Biochemist: A lone histidine sits on a strand among the acidic and hydrophobic residues of this site on our target, the bacterial UPF0102 protein A3E39_00830.

The target sequence is MTQERRDLGARGEDLAADFFVKRGFRVIAKNWRCRAGEIDLVVLKGVDLRVIEVKTRKSLGAGYPEEAVTNRKLDHMEAVIVDFLEHHPGLPEDVHFDVLAIVIAPTGVPSFRYIPDIE

The starting minibinder is MSAEERLEAYLERLRAFARTLLESGLVEGIEVDFDPGAGIARLVARTASGDEATFPLRISAELRSEDVLRSMIRTRRAIRRWRRELRR

In silico complex, binder last:
């Protein structure tokens, strides 16, 4: 992974955290890792617990990054959130998997497409 | 914790999970049936229009907590697929 992609990804994750905070969620994990893999963001509002895959790119034109998550990636996200919940008892166990796609314009202005409940 | 206590704890987690499915509106009705001889719980999900489907889960004291939790998460995904198919 290049330095530029790492910097873009980190900014995307910060933008995603702010996106959900503005919608009344608390961020309860960022970049959680275990042997099964990693997840970008976990957010909570009441009983509404969501695992967010954050996809970010710079605009070279119009469009959002590919919103689809492979079955393999979803299986990995599932395994990671199971591990997370075992380490954080008392959290809701009805887990949602979402995508937040972010495009950053040349001006630096971000645009968002939120796809809840991807499976 | 005894095997009996562990099993009851798993069933309570499943019931709490079922309540969240109802509260979120994913289903309009849900019941949890448990067959202790088979070690199988069944979530019977219903829509407002009267559609019904049954989703089995293995629940036994010898399962690890992670396995039960993963099974519940996979069941939620199956229920979502069922609801989408009904909208076709």
């Amino acid at each position: 992974m290049t330095q530029e992609r790492r910097d873009l990804g980190a900014r995307g994750e910060d933008l995603a955290a702010d996106f959900f905070v503005k919608r009344g969620f608390r961020v309860i994990a960022k970049n959680w890792r275990c042997r099964a893999g990693e997840i970008d963001l976990v957010v909570l509002k009441g009983v509404d617990l969501r695992v967010i895959e954050v996809k970010t790119r710079k605009s070279l034109g119009a469009g959002y990054p590919e919103e689809a998550v492979t079955n393999r990636k979803l299986d990995h996200m599932e395994a990671v959130i199971v591990d997370f919940l075992e380490h954080h008892p008392g959290l809701p166990e009805d887990v949602h998997f979402d995508v937040l796609a972010i495009v950053i314009a040349p001006t630096g202005v971000p645009s968002f497409r939120y796809i809840p409940d991807i499976e | 914790m005894s095997a009996e206590e562990r099993l009851e704890a798993y069933l309570e987690r499943l019931r709490a999970f079922a309540r969240t499915l109802l509260e979120s509106g994913l289903v309009e009705g849900i019941e949890v049936d448990f067959d202790p001889g088979a070690g199988i719980a069944r979530l019977v999900a219903r829509t407002a229009s009267g559609d019904e489907a049954t989703f089995p889960l293995r629940i036994s004291a010898e399962l690890r907590s992670e396995d039960v939790l993963r099974s519940m998460i996979r069941t939620r995904r199956a229920i979502r697929r069922w609801r989408r198919e009904l909208r076709r």

Structural biologist: Every structure and every effect on binding we discuss comes from computation, not experiment. Each candidate is compared with the parent, the best design so far.

Biochemist: Binder Thr20, in helix 1, grazes target Asp94. What affinity change is expected for Thr20 to Val?

Structural biologist: None to speak of. Valine packs against Asp94, but being similar in size, it probably adds little. The parent stays.

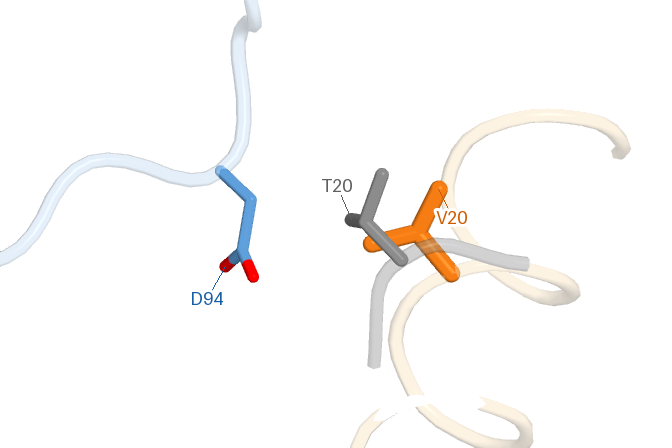
Thr20 to Val beside target Asp94, with the old side chain gray, the new one orange and target residues blue. Each close-up shows one of several predicted models, with close polar atoms joined by dashes; the text follows the consensus of the predictions, so the two can differ.

Biochemist: Binder Arg70, in helix 2, salt-bridges target Glu78, hydrogen-bonds to the Asp75 backbone and packs on Glu78, Ala79 and Val82. Does Arg70 to Tyr cost us anything?

Structural biologist: No, predicted binding holds. Tyrosine keeps the packing without the polar bonds, so covering this target helix may matter more than charge. We keep arginine.

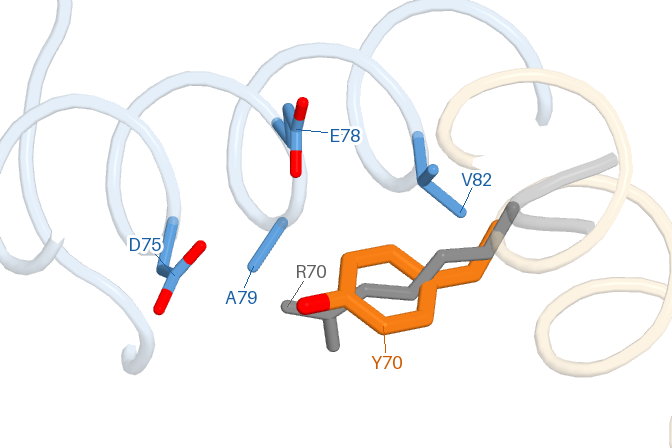
Arg70 to Tyr near target Asp75, Glu78, Ala79 and Val82.

Biochemist: Binder Leu69, in helix 2, rests on target Val82, Leu85 and Glu93. Which way does Leu69 to Phe move binding?

Structural biologist: Downward, in the prediction. The complex cannot be placed reliably, so crowding by the ring is only a guess. Leucine stays.

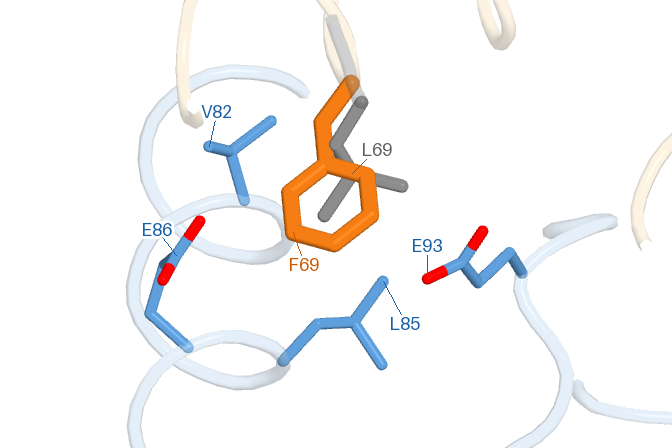
Leu69 to Phe near target Val82, Leu85, Glu86 and Glu93.

Biochemist: Binder Met72, on the same helix, brushes target Glu93. What do we expect from Met72 to Leu?

Structural biologist: Essentially unchanged affinity. Leucine packs on Glu93 while binder Arg70 loses target Val82, perhaps an even trade. The parent stands.

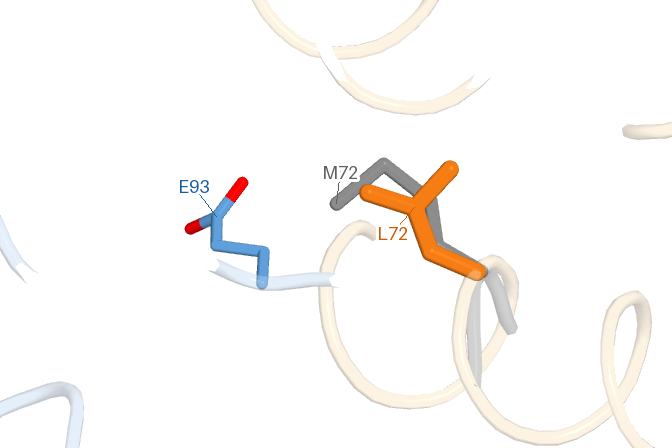
Met72 to Leu beside target Glu93.

Biochemist: Further along, binder Arg80 packs and forms a salt bridge with target Asp117. Is there a price for Arg80 to Gln?

Structural biologist: No, a large predicted gain. Glutamine hydrogen-bonds to the backbone of target Asp117 and Ile118, and binder Arg84 now packs on Asp117. A shorter, neutral amide may fit better among the neighboring arginines. This becomes the parent.

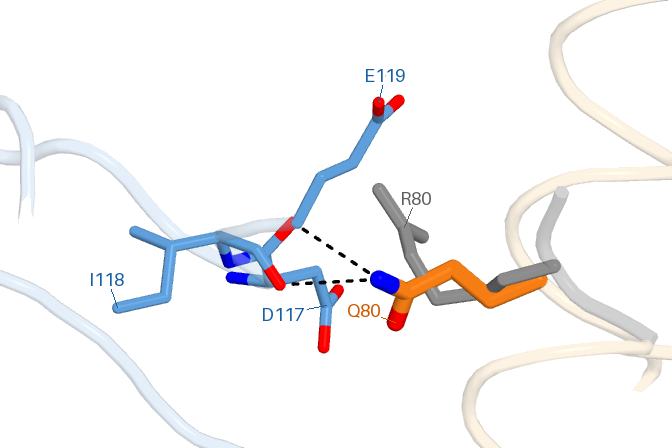
Arg80 to Gln near target Asp117, Ile118 and Glu119.

Biochemist: Here binder Leu69 touches target Val82, Leu85, Glu86 and Glu93. In which direction does Leu69 to Phe take this parent?

Structural biologist: Steeply downward in predicted binding. Again no trustworthy arrangement emerges, which suggests this patch accommodates leucine better than a rigid ring. We discard it.

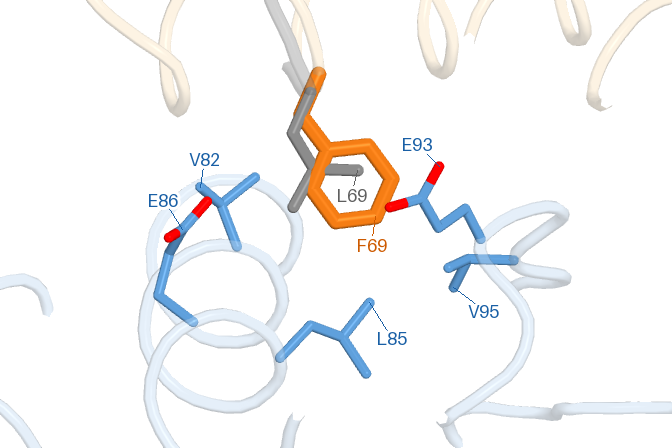
Leu69 to Phe near target Val82, Leu85, Glu86, Glu93 and Val95.

Biochemist: Binder Leu63, in a loop, has no lasting contact with the target. How should affinity respond to Leu63 to Ser?

Structural biologist: With a predicted increase. Serine makes no stable contact either, but binder Phe17 gains packing on target Asp94, and binder Arg76 on target His96. The effect seems indirect, perhaps through how the helices settle. This is the new parent.

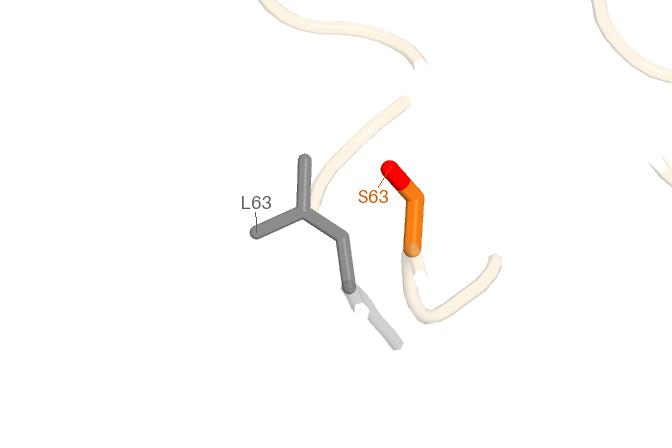
Leu63 to Ser, with no target residue close enough to draw.

Biochemist: Binder Thr20 still only skims target Asp94. Does Thr20 to Val cost anything now?

Structural biologist: Yes, predicted binding is lost. Valine packs on Asp94 and binder Phe17 gains target Glu93, so the contacts don't explain the decline. Threonine stays.

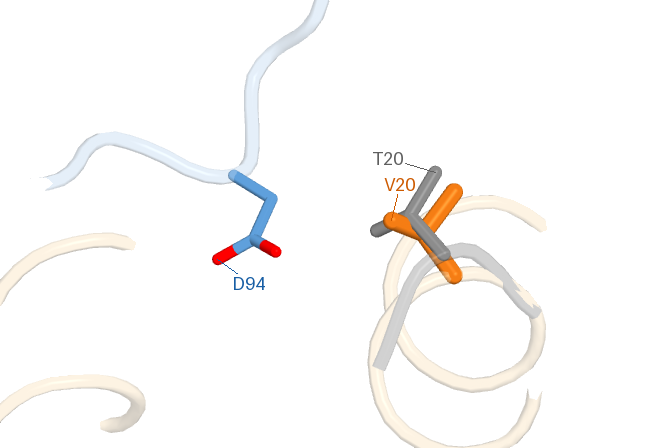
Thr20 to Val beside target Asp94.

Biochemist: Binder Gln80 packs on target Asp117 and bonds to its backbone and that of Ile118. Which way does binding go with Gln80 to Arg?

Structural biologist: Far downward, as modelled. Arginine keeps Asp117 but loses the Ile118 bond, and binder Arg84 lets go of Asp117. Binder Arg76 and Arg81 gain salt bridges that apparently cannot compensate; the arginines may crowd one another. We keep glutamine.

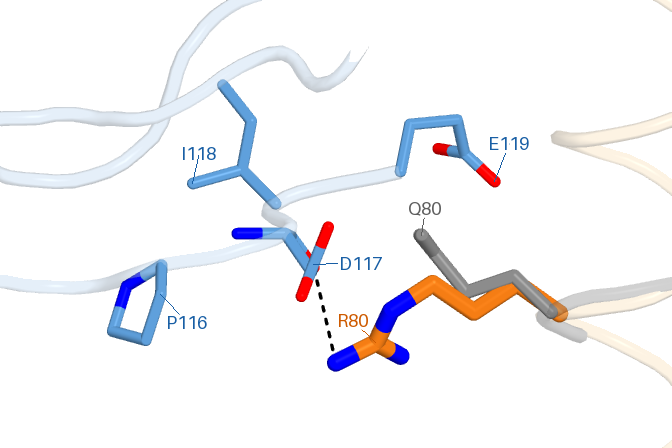
Gln80 to Arg near target Pro116, Asp117, Ile118 and Glu119.

Biochemist: Binder Glu66, in helix 2, packs against target Glu86, like charge beside like. What is expected of Glu66 to Leu?

Structural biologist: A large decrease in predicted affinity. Leucine still packs on Glu86 and removes the apparent repulsion, so the contacts offer no explanation. Glutamate stays.

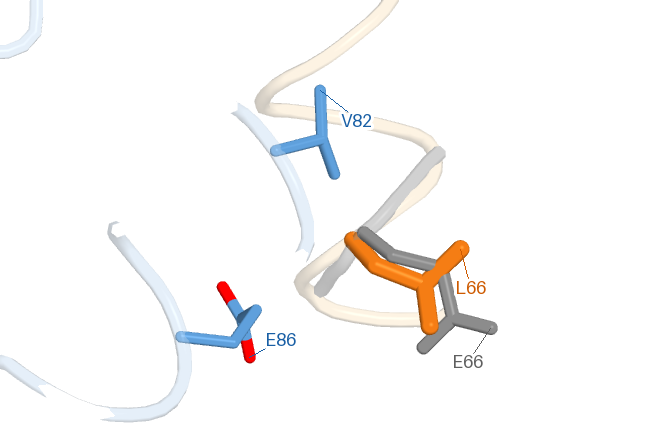
Glu66 to Leu near target Val82 and Glu86.

Biochemist: Back at binder Gln80, with its bonds to the target's Asp117 and Ile118 backbone, do we pay for Gln80 to Trp?

Structural biologist: Yes, heavily, by prediction. Tryptophan packs on target Asp117 and Glu119, but the backbone bonds vanish and binder Arg84 loses Asp117. Bulk seems a poor substitute for those bonds. The parent stands.

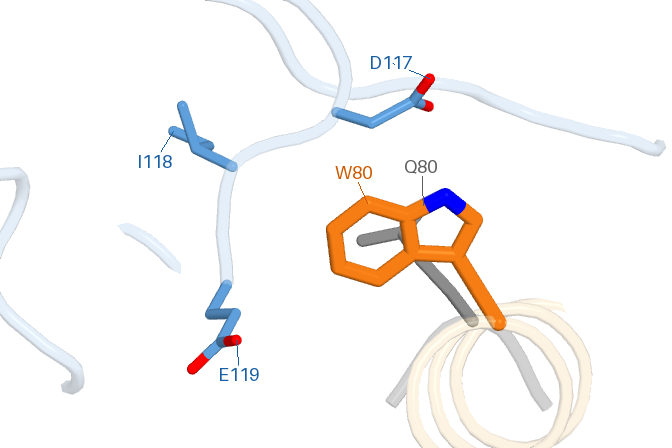
Gln80 to Trp near target Asp117, Ile118 and Glu119.

Biochemist: Binder Ile73, midway along helix 2, packs on target Glu78, Val95 and Phe97. What direction does binding take with Ile73 to Leu?

Structural biologist: The prediction points down. Leucine loses Phe97, and binder Arg76 stops packing on target His96. Isoleucine's branching probably fits this hydrophobic spot better, and we keep it.

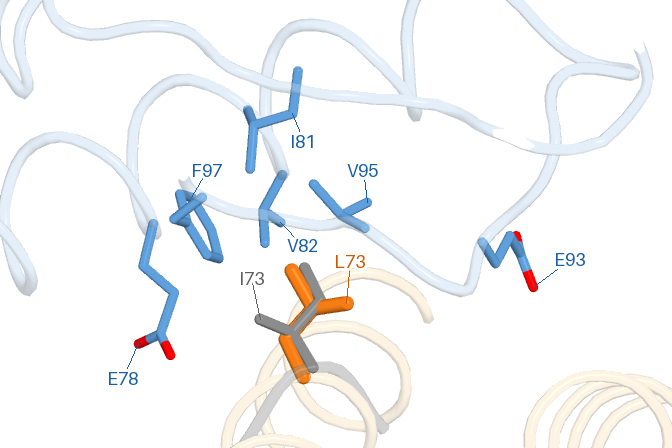
Ile73 to Leu among target Glu78, Ile81, Val82, Glu93, Val95 and Phe97.

Biochemist: Binder Phe17, in helix 1, lies against target Asp94. What affinity change is expected for Phe17 to Lys?

Structural biologist: A large decrease. Lysine gains a salt bridge to Asp94, but binder Met72 loses target Glu93, and binder Arg84 loses packing on target Asp117 and Glu119. The hydrophobic ring may help seat the helices, so it stays.

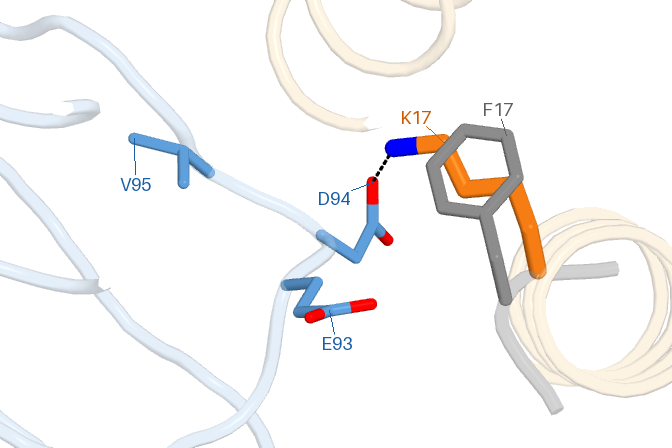
Phe17 to Lys near target Glu93, Asp94 and Val95.

Biochemist: Binder Arg70 currently salt-bridges target Glu78 and packs on Ala79. Does Arg70 to Asn cost us binding?

Structural biologist: Yes, the modelled binding weakens. Asparagine hardly reaches target Glu78 and Val82. Since tyrosine is tolerated, lost reach is a likelier cause than lost charge. Arginine stays.

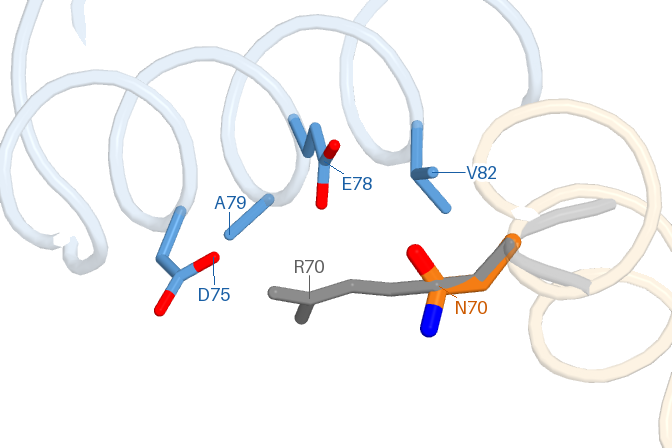
Arg70 to Asn near target Asp75, Glu78, Ala79 and Val82.

Biochemist: Binder Arg76, in helix 2, packs on target Asp94 and His96, with a salt bridge to the former and a hydrogen bond to the latter. Which way does Arg76 to Gly send binding?

Structural biologist: Upward, in the prediction. Glycine only grazes Asp94, but helix 1 gains packing: binder Phe17 on target Glu93, Leu21 on target Asp94, and Glu23 on target Val47. Binder Ile73 loses target Glu78, and binder Gln80 leaves target Asp117. Removing the long side chain probably lets the binder reseat. This becomes the parent.

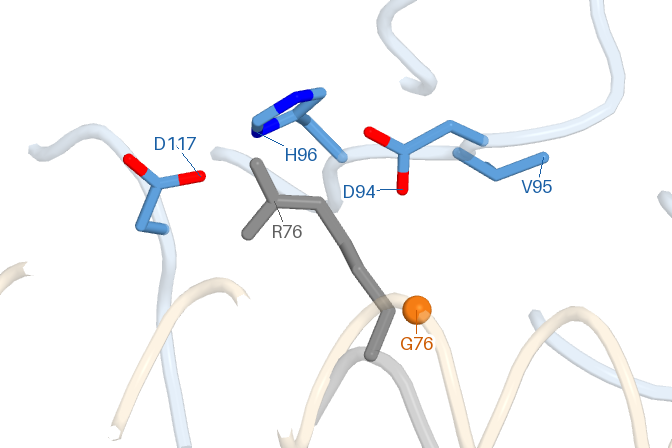
Arg76 to Gly near target Asp94, Val95, His96 and Asp117.

Biochemist: Binder Gln80 now hydrogen-bonds to target Asp94 and the Val95 backbone, and packs on His96. What do we expect from Gln80 to Arg here?

Structural biologist: An increase in predicted affinity. Arginine keeps the Val95 bond and His96 packing, hydrogen-bonds to His96, and salt-bridges target Asp94 and Asp117. It seems to take over the role of binder Arg76, which would explain why it fares badly while that residue is present. We carry it forward.

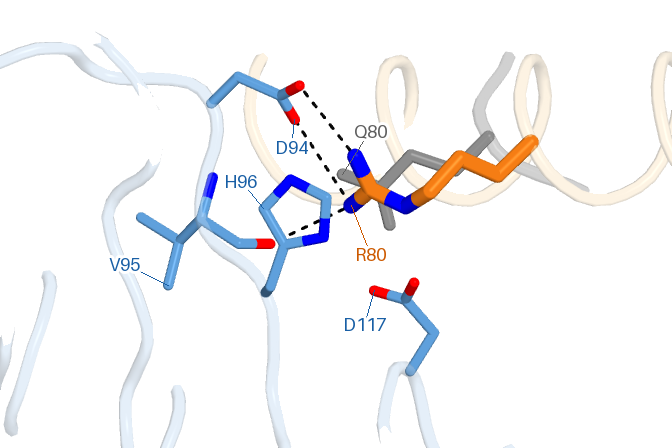
Gln80 to Arg near target Asp94, Val95, His96 and Asp117.

Biochemist: Binder Phe17 now packs on target Glu93 and Asp94. Is there a cost to Phe17 to Tyr?

Structural biologist: Yes, a large predicted loss. Tyrosine keeps that packing, though binder Arg77 loses its bond to the target's Ile118 backbone. As with lysine, added polarity may be unwelcome, but the local contacts don't show why. Phenylalanine stays.

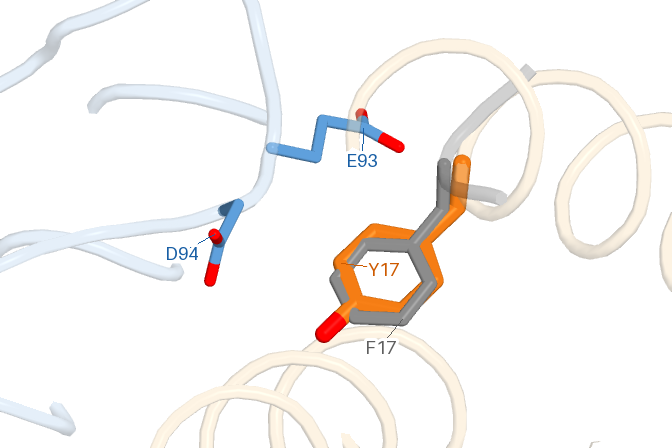
Phe17 to Tyr near target Glu93 and Asp94.

Biochemist: Binder Arg13, in helix 1, salt-bridges target Glu86 and Glu93 and packs on the latter. In which direction does Arg13 to Gln shift binding?

Structural biologist: Neither, as computed. Glutamine hydrogen-bonds to Glu93, and binder Leu69 loses its packing there. The salt bridges may be too exposed to water to add much. The parent stands.

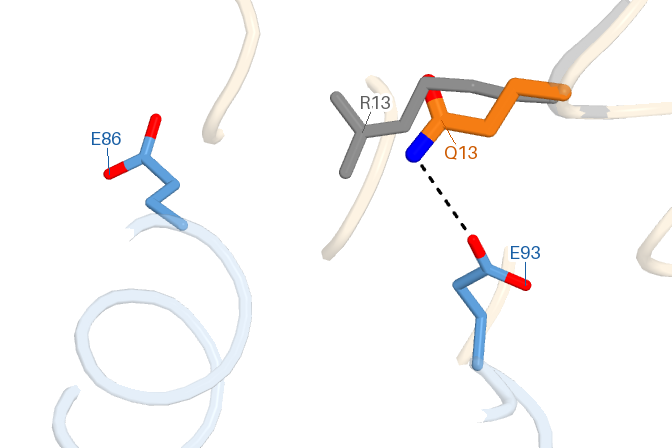
Arg13 to Gln near target Glu86 and Glu93.

Biochemist: Which design comes out best overall?

Structural biologist: The one with the replacements Leu63 to Ser and Arg76 to Gly, and arginine restored at 80. It is predicted to bind far better than the start, with a confidently modelled interface.

Its sequence is MSAEERLEAYLERLRAFARTLLESGLVEGIEVDFDPGAGIARLVARTASGDEATFPLRISAESRSEDVLRSMIRTGRAIRRWRRELRR

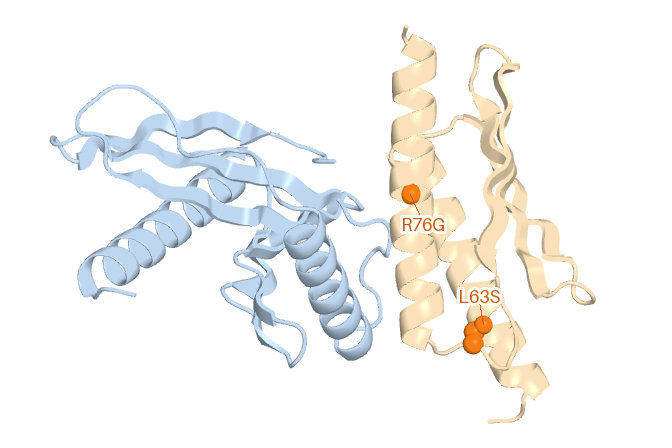
The final complex, with the target pale blue, the binder pale orange and side chains that differ from the start as orange spheres.

Biochemist: So what does this target want from a binder?

Structural biologist: The predictions favor a closely fitted hydrophobic center: binder Leu69 on target Val82 and Leu85, binder Ile73 on target Val95 and Phe97, and binder Phe17 against target Glu93 and Asp94. Binder position 70 wants enough length to cover target Glu78, and Glu66 is worth keeping despite its charge.

Binder positions 76 and 80 need choosing together. With arginine at 76, glutamine is favored at 80; better still is glycine at 76, with Arg80 reaching target Asp94, His96 and Asp117. Serine is favored in the binder's loop at 63.

The predictions argue against phenylalanine at binder position 69, leucine at 66 or 73, lysine or tyrosine at 17, asparagine at 70, valine at 20 and tryptophan at 80. Acidic as this site is, an extra salt bridge is no guarantee of stronger predicted binding.